Designing a minibinder against a bacterial cytoplasmic protein

Target sequence: MTAPDYIRAHKHSMGNRNEILSSERCGCFYCLEIFLPIEVKEWIDEKGGVSQTALCPRCGIDSVIGSGSGYPITIEFLRLMKEHWFALQVAT

Starting binder: MEKELILLMRLFRKIIKQFESGKISISEFKYLFNSIMEIIEEMEKENPEYSGFFEYVKLKIYSRYDNVIAQHQ

Backbone model:
Amino acid sequence: MTAPDYIRAHKHSMGNRNEILSSERCGCFYCLEIFLPIEVKEWIDEKGGVSQTALCPRCGIDSVIGSGSGYPITIEFLRLMKEHWFALQVAT
Amino acid sequence: MEKELILLMRLFRKIIKQFESGKISISEFKYLFNSIMEIIEEMEKENPEYSGFFEYVKLKIYSRYDNVIAQHQ
Repeated sequence: MTAPDYIRAHKHSMGNRNEILSSERCGCFYCLEIFLPIEVKEWIDEKGGVSQTALCPRCGIDSVIGSGSGYPITIEFLRLMKEHWFALQVAT
Repeated sequence: MEKELILLMRLFRKIIKQFESGKISISEFKYLFNSIMEIIEEMEKENPEYSGFFEYVKLKIYSRYDNVIAQHQ
């Protein structure tokens, strides 16, 4: 049994410049906004003078994936990622 | 609380830029990294119901720290 798609998709949130720029649409799995690649204003993780990781243009978190990843950029998929990666834990 | 963590992530990004431009030493960079992690861990102790968010932020900050240190060589 393989890990769910919304877990495997997380690796596409880092070092994703080429993938994001080749995407038709992007989504942030923290704030659940969907946007075009051109709307990405800030990039981080410089390699060879070129920053490699997109920041969300709304919330500023490096939690952006693009459709070029092969994963669906829908609110439903992004919400599953949010619930997994940002879910609250109760410690009692 | 989310806003404070976002600001800390932005602060760390600025610290990386200062180190990469030669404005601070590697010792200063490591000191500032540790200071940010201490703040995040204090916030986590005060807000244990948000531990998933804190773990995500720490994962991202550690990953970037390691990449910067590796590229320093």

All structures and outcomes here are computed rather than measured, so every effect on binding is a prediction.

Q: In round 1, what does R10E/K60E, in binder helices 1 and 3, do?

A: The variant is predicted to bind worse, and the start remains the working design. Binder R10 has no stable contact, but K60 hydrogen-bonds to target S13, lies against M14 and forms a salt bridge with D62. Glutamate there probably repels D62, although no reliable pose emerges to show it.

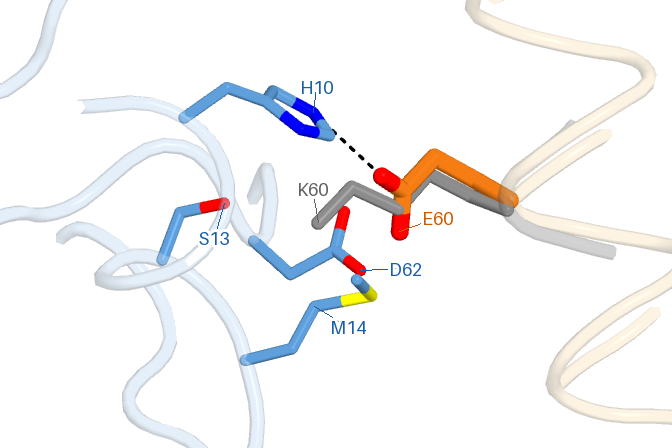
K60E near target H10, S13, M14 and D62, with the old side chain gray, the new one orange and target residues blue. Dashes in these pictures mark polar contacts in a single prediction; the discussion ignores those that don't recur across predictions.

Q: Round 2 tries E20D/K60P in the same helices. How does it fare?

A: The calculation disfavors it, and it is dropped without a trustworthy pose. Aspartate retains the negative charge that binder E20 holds near target E46. Proline cannot reproduce lysine's salt bridge and may distort helix 3.

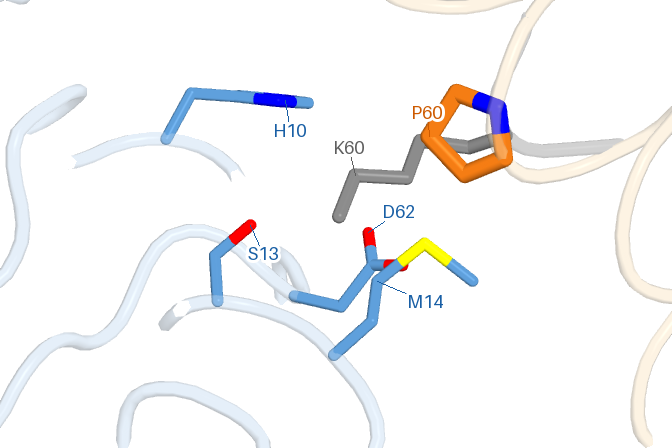
K60P laid onto the earlier pose, near target H10, S13, M14 and D62.

Q: What about R10L/E49L, in helix 1 and the loop before helix 3?

A: Predicted binding is about the same, so neither is kept. Binder position 10 still lacks a lasting contact. L49 retains E49's hydrogen bond to target Q89, which joins backbone atoms and needs no particular side chain.

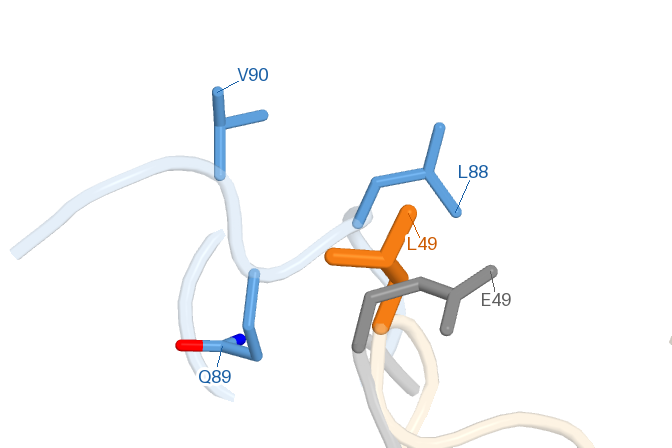
E49L near target L88, Q89 and V90, with the old binder laid onto the new pose.

Q: Does E20Q/E49K, again in helix 1 and the loop, change the prediction?

A: Hardly, and the working design stays. Binder Q20 removes the like charge beside target E46, while K49 loses the backbone bond and only grazes L88 and Q89. The effects may cancel, or both may be small.

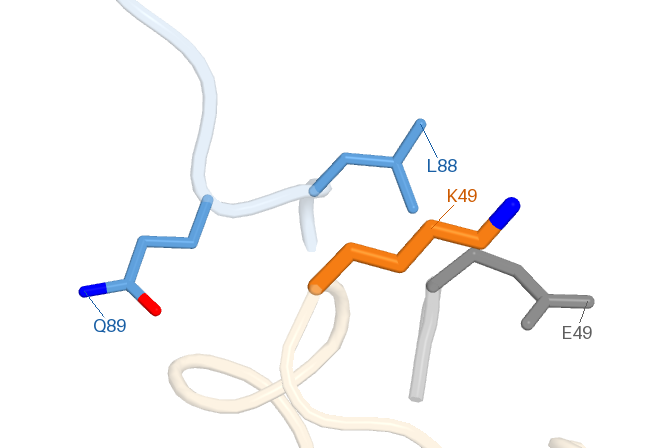
E49K beside target L88 and Q89.

Q: Round 5 makes Y56E/R64K in helix 3. What follows?

A: This variant is less likely to bind, by the model, and is discarded. Binder Y56 sits among target H10, F29, W85 and F86, and R64 forms salt bridges with D45 and D62. Lysine preserves the charge, so glutamate in an aromatic pocket is the likelier problem, but no dependable pose is available to check.

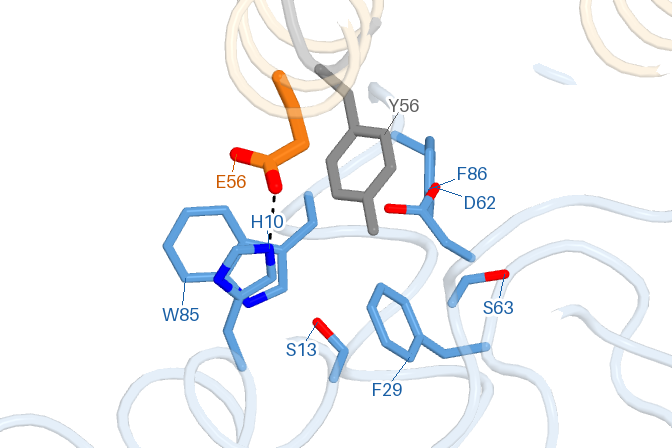
Y56E among target H10, F29, D62, W85 and F86.

Q: What does E41Y do in helix 2?

A: The prediction is essentially unchanged, and the substitution is left behind. Neither side chain holds a contact with the target. Small gains elsewhere, such as binder L59 against target H10, bring no clear benefit.

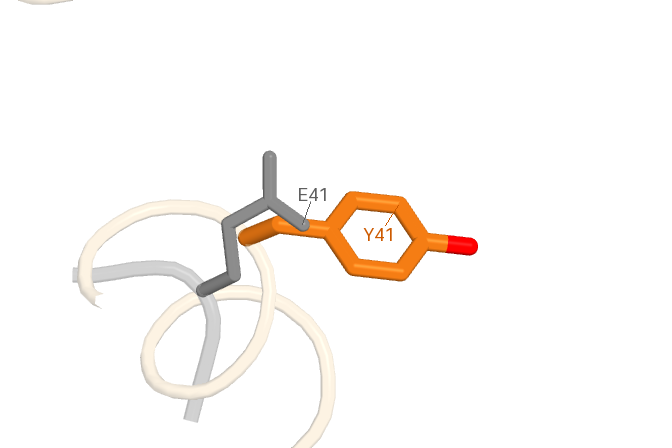
E41Y, with no target residue close enough to draw.

Q: How does E2F/Y56Q, in helices 1 and 3, compare?

A: It is predicted to bind worse and is not retained. Binder E2 only brushes target Y30, whereas Y56 fills the aromatic pocket. With no reliable pose the cause is uncertain, but a neutral polar side chain may suit that pocket poorly too.

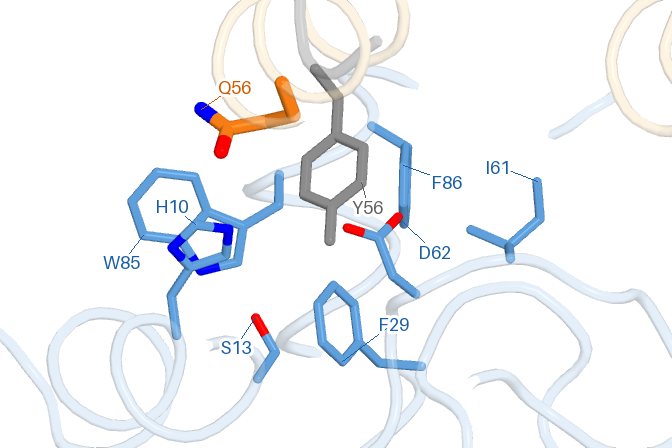
Y56Q among target H10, F29, I61, W85 and F86.

Q: Round 8 makes L59I in helix 3. What is the result?

A: The calculation favors it, and it becomes the working design. Binder L59 scarcely reaches target H10, while I59 rests against both H10 and W85. Branching nearer the backbone seems to fit these rings better. Binder E55 also meets W85, and F53 gains a hydrogen bond to its backbone.

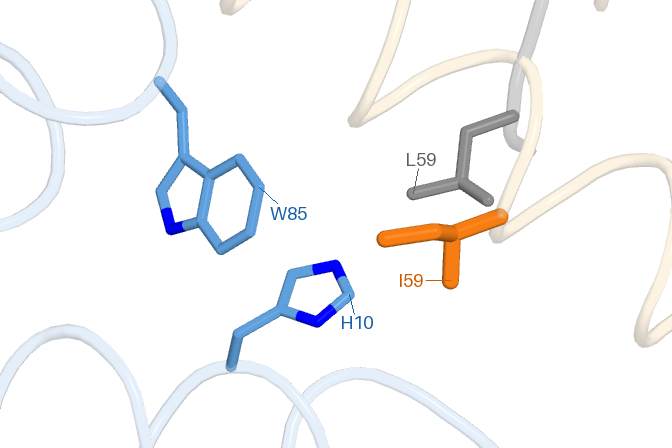
L59I beside target H10 and W85.

Q: What happens with G52N/Y56F, also in helix 3?

A: The variant is far more likely to bind, by the model, and both are carried forward. Binder G52 offers little contact, but N52 lies against target H84 and W85 and hydrogen-bonds to the H84 backbone. F56 keeps H10, F29 and F86, giving up W85 contact and tyrosine's bond to the D62 backbone. Filling the space at 52 and shedding a pocket hydroxyl could each help.

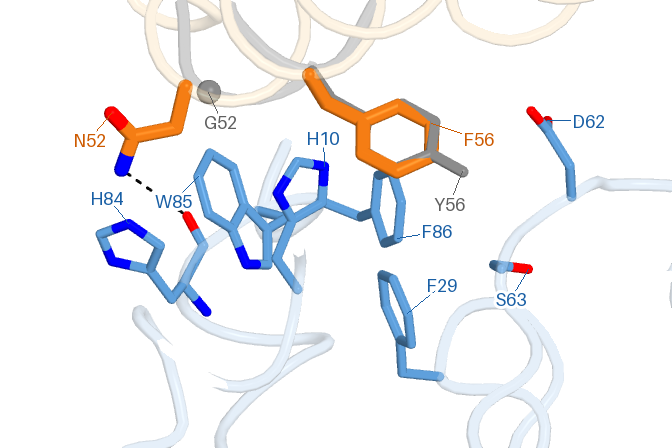
G52N/Y56F near target H10, F29, H84, W85 and F86.

Q: Round 10 tries F56M/Q71M along that helix. How does it do?

A: It is predicted to bind worse, so neither stays. Binder M56 remains in the pocket but trades target H10 for W85. M71 loses glutamine's hydrogen bond to the E46 backbone and its contact with K47. Either change could be responsible.

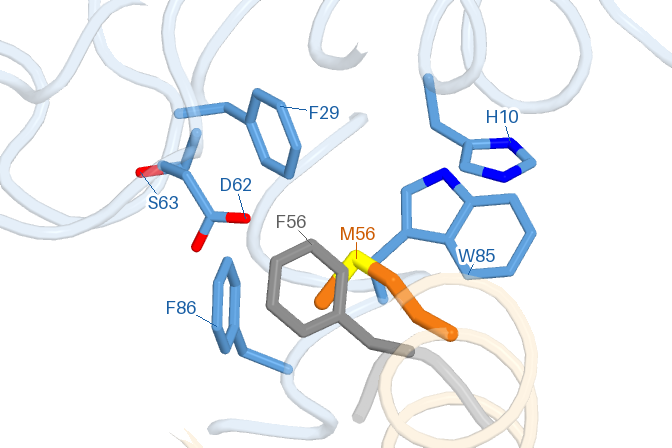
F56M among target H10, F29, W85 and F86.

Q: What does the loop pair E49R/Y50L do?

A: It is favored by the calculation and joins the working design. Binder E49 by now has little contact, whereas R49 hydrogen-bonds to the target Q89 backbone and rests on A91. L50 covers L88 as tyrosine does. Arginine's reach is a plausible explanation, though it is not tested alone.

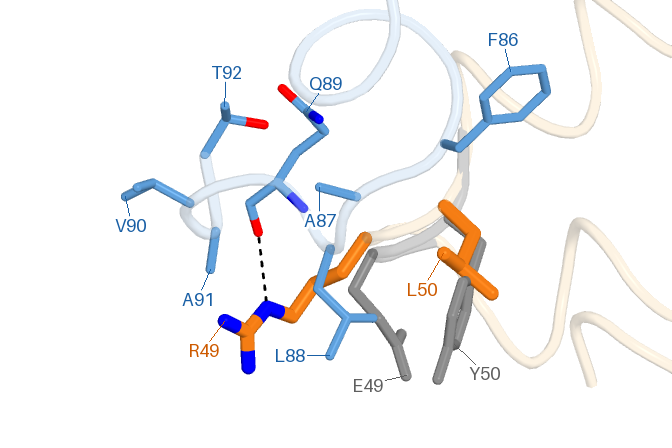
E49R/Y50L beside target L88, Q89 and A91.

Q: How does F56L, in helix 3, fare by itself?

A: Predicted binding stays level, and F56 remains. Binder L56 keeps target H10 and F86 and exchanges F29 for W85. The pocket apparently accepts hydrophobic bulk without requiring a ring.

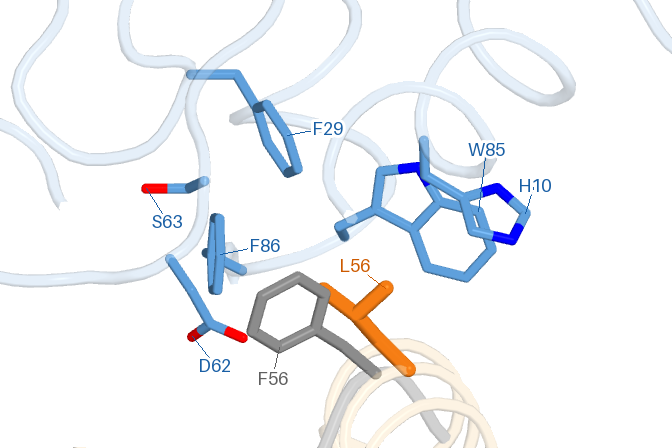
F56L among target H10, F29, W85 and F86.

Q: Round 13 pairs I6L/N52Y, in helices 1 and 3. What comes of it?

A: The model makes it less likely to bind, and it is set aside. Binder L6 keeps target I61 but loses Y30. Y52 still touches H84 and W85 but lacks asparagine's bond to the H84 backbone. Both losses could matter.

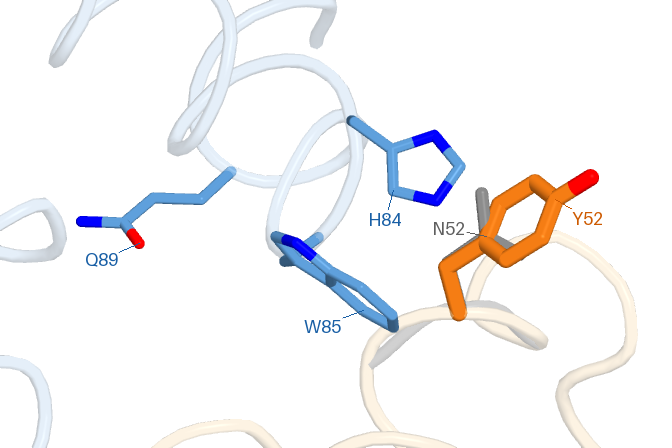
N52Y near target H84, W85 and Q89.

Q: What about R64D/Q71R in helix 3?

A: The calculation disfavors the pair, which is dropped. Binder D64 replaces salt bridges to target D45 and D62 with like-charge neighbors. R71 trades a bond to the E46 backbone for a salt bridge with E46, apparently too little to compensate.

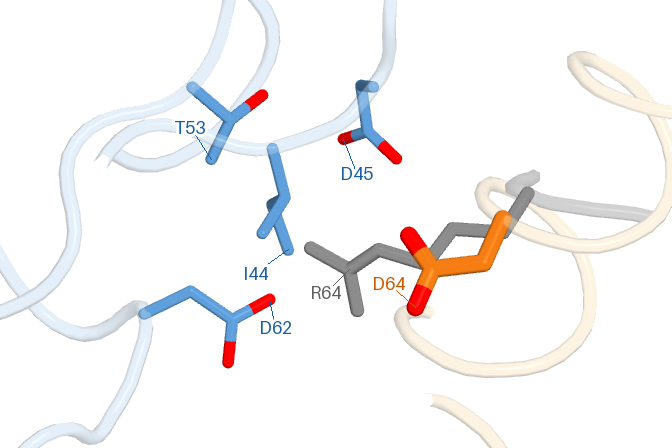
R64D near target I44, D45, T53 and D62.

Q: Round 15 makes R10F/N67L, in helices 1 and 3. What is the effect?

A: The variant is predicted to bind better and becomes the working design. Binder R10, now hydrogen-bonded to the target C59 backbone, gives way to a ring lying on G60 and I61. L67 exchanges asparagine's bond to the E46 backbone for contact with D45 and K47, and R13 gains a salt bridge to D62. Added nonpolar packing may explain the gain, but neither substitution is isolated.

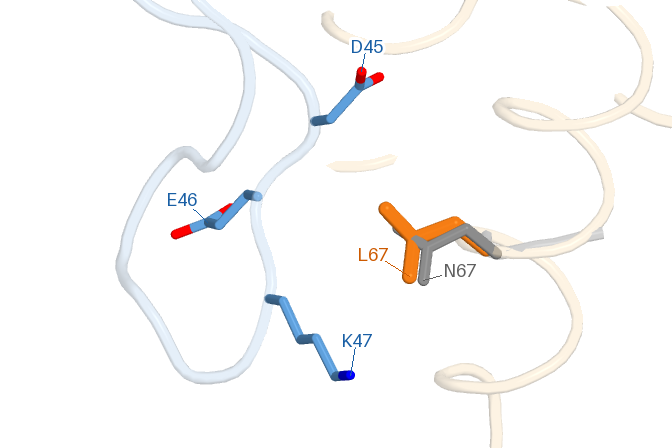
N67L beside target D45, E46 and K47.

Q: How does F10H/K60E, in those helices, compare?

A: It is far less likely to bind, by the model, and is rejected. Histidine at binder position 10 loses the contact with target G60 and I61. E60 hydrogen-bonds to target H10 but places negative charge beside D62, where lysine forms a salt bridge. Repulsion probably contributes, consistent with round 1.

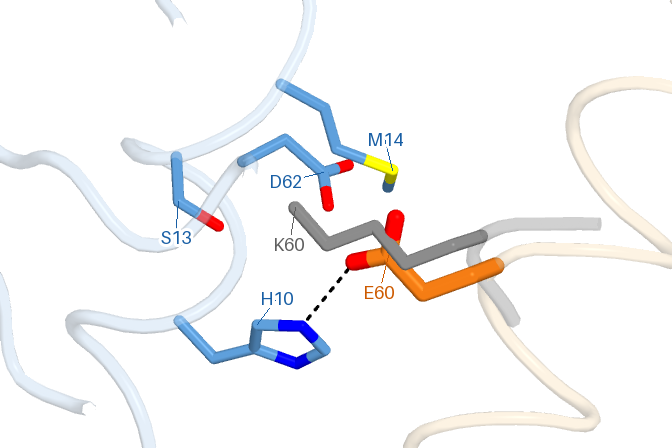
K60E near target H10, S13, M14 and D62.

Q: What does K60R/D66A do in helix 3?

A: The calculation is indifferent, so the working design stands. Binder R60 preserves the salt bridge to target D62 and a hydrogen bond to S13, suggesting that either long cation serves. Position 66 has no lasting contact before or after.

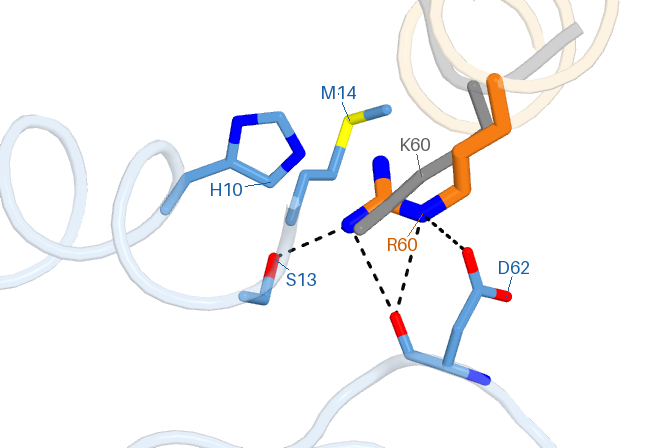
K60R near target H10, S13, M14 and D62.

Q: Round 18 tries Q18N/Y31S, in helices 1 and 2. What happens?

A: Predicted binding barely moves, and neither is adopted. Neither binder position engages the target steadily with its old or new side chain.

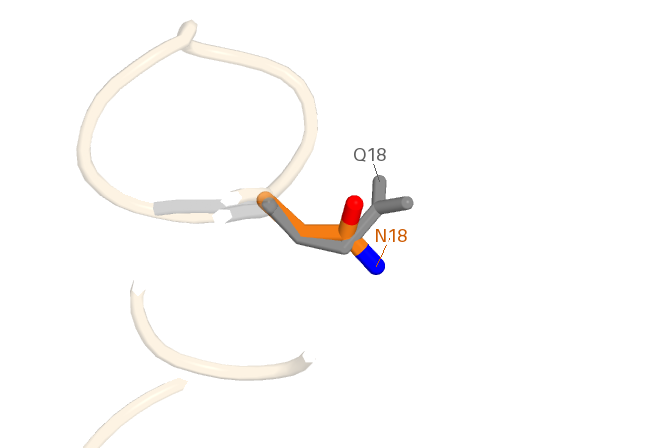
Q18N, with no target residue close enough to draw.

Q: What does R13G do in helix 1?

A: It is predicted to bind far worse and is discarded. Binder R13 lies against target I44 and L55, hydrogen-bonds to the G60 backbone and pairs with D62. Glycine loses all of this, and binder R64's salt bridge to D62 also disappears. Glycine may additionally loosen the helix.

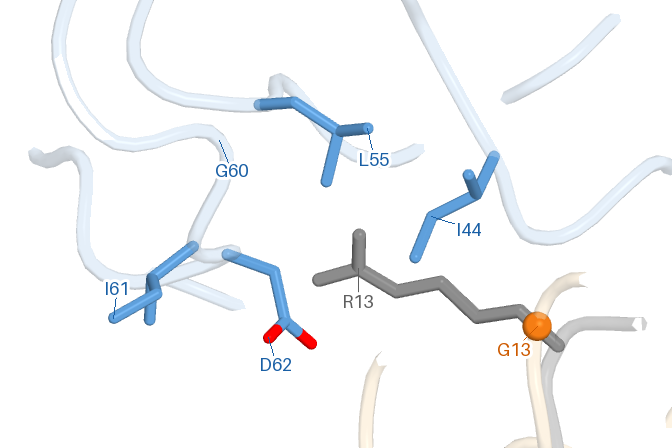
R13G near target I44, L55, G60, I61 and D62.

The best design overall comes from round 15 and carries R10F/E49R/Y50L/G52N/Y56F/L59I/N67L. Its modelled interface is confident, and it is predicted to bind far better than the start.

Final binder: MEKELILLMFLFRKIIKQFESGKISISEFKYLFNSIMEIIEEMEKENPRLSNFFEFVKIKIYSRYDLVIAQHQ

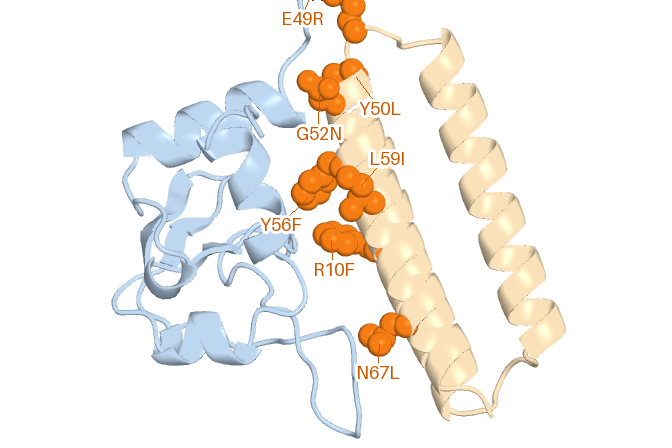
The final complex, with the target pale blue, the binder pale orange and side chains that differ from the start as orange spheres.

The predictions favor a binder that pairs positive charge with close hydrophobic packing. Around target D62 and D45, they favor arginine at binder positions 13 and 64 and lysine or arginine at 60. The target's aromatic pocket suits phenylalanine or leucine at binder position 56, with I59 alongside and F53 against target F86.

Further support, inferred from paired substitutions, comes from binder I6 and F10 over target I61, N52 at the H84 backbone, R49 and L50 along L88 and Q89, and L67 and Q71 along D45 to G48. The calculations argue against removing binder R13, and variants with acids at 60 or 64, proline at 60, or glutamate or glutamine at 56 are all disfavored. The substitutions tried at binder positions 18, 31, 41 and 66 make little predicted difference.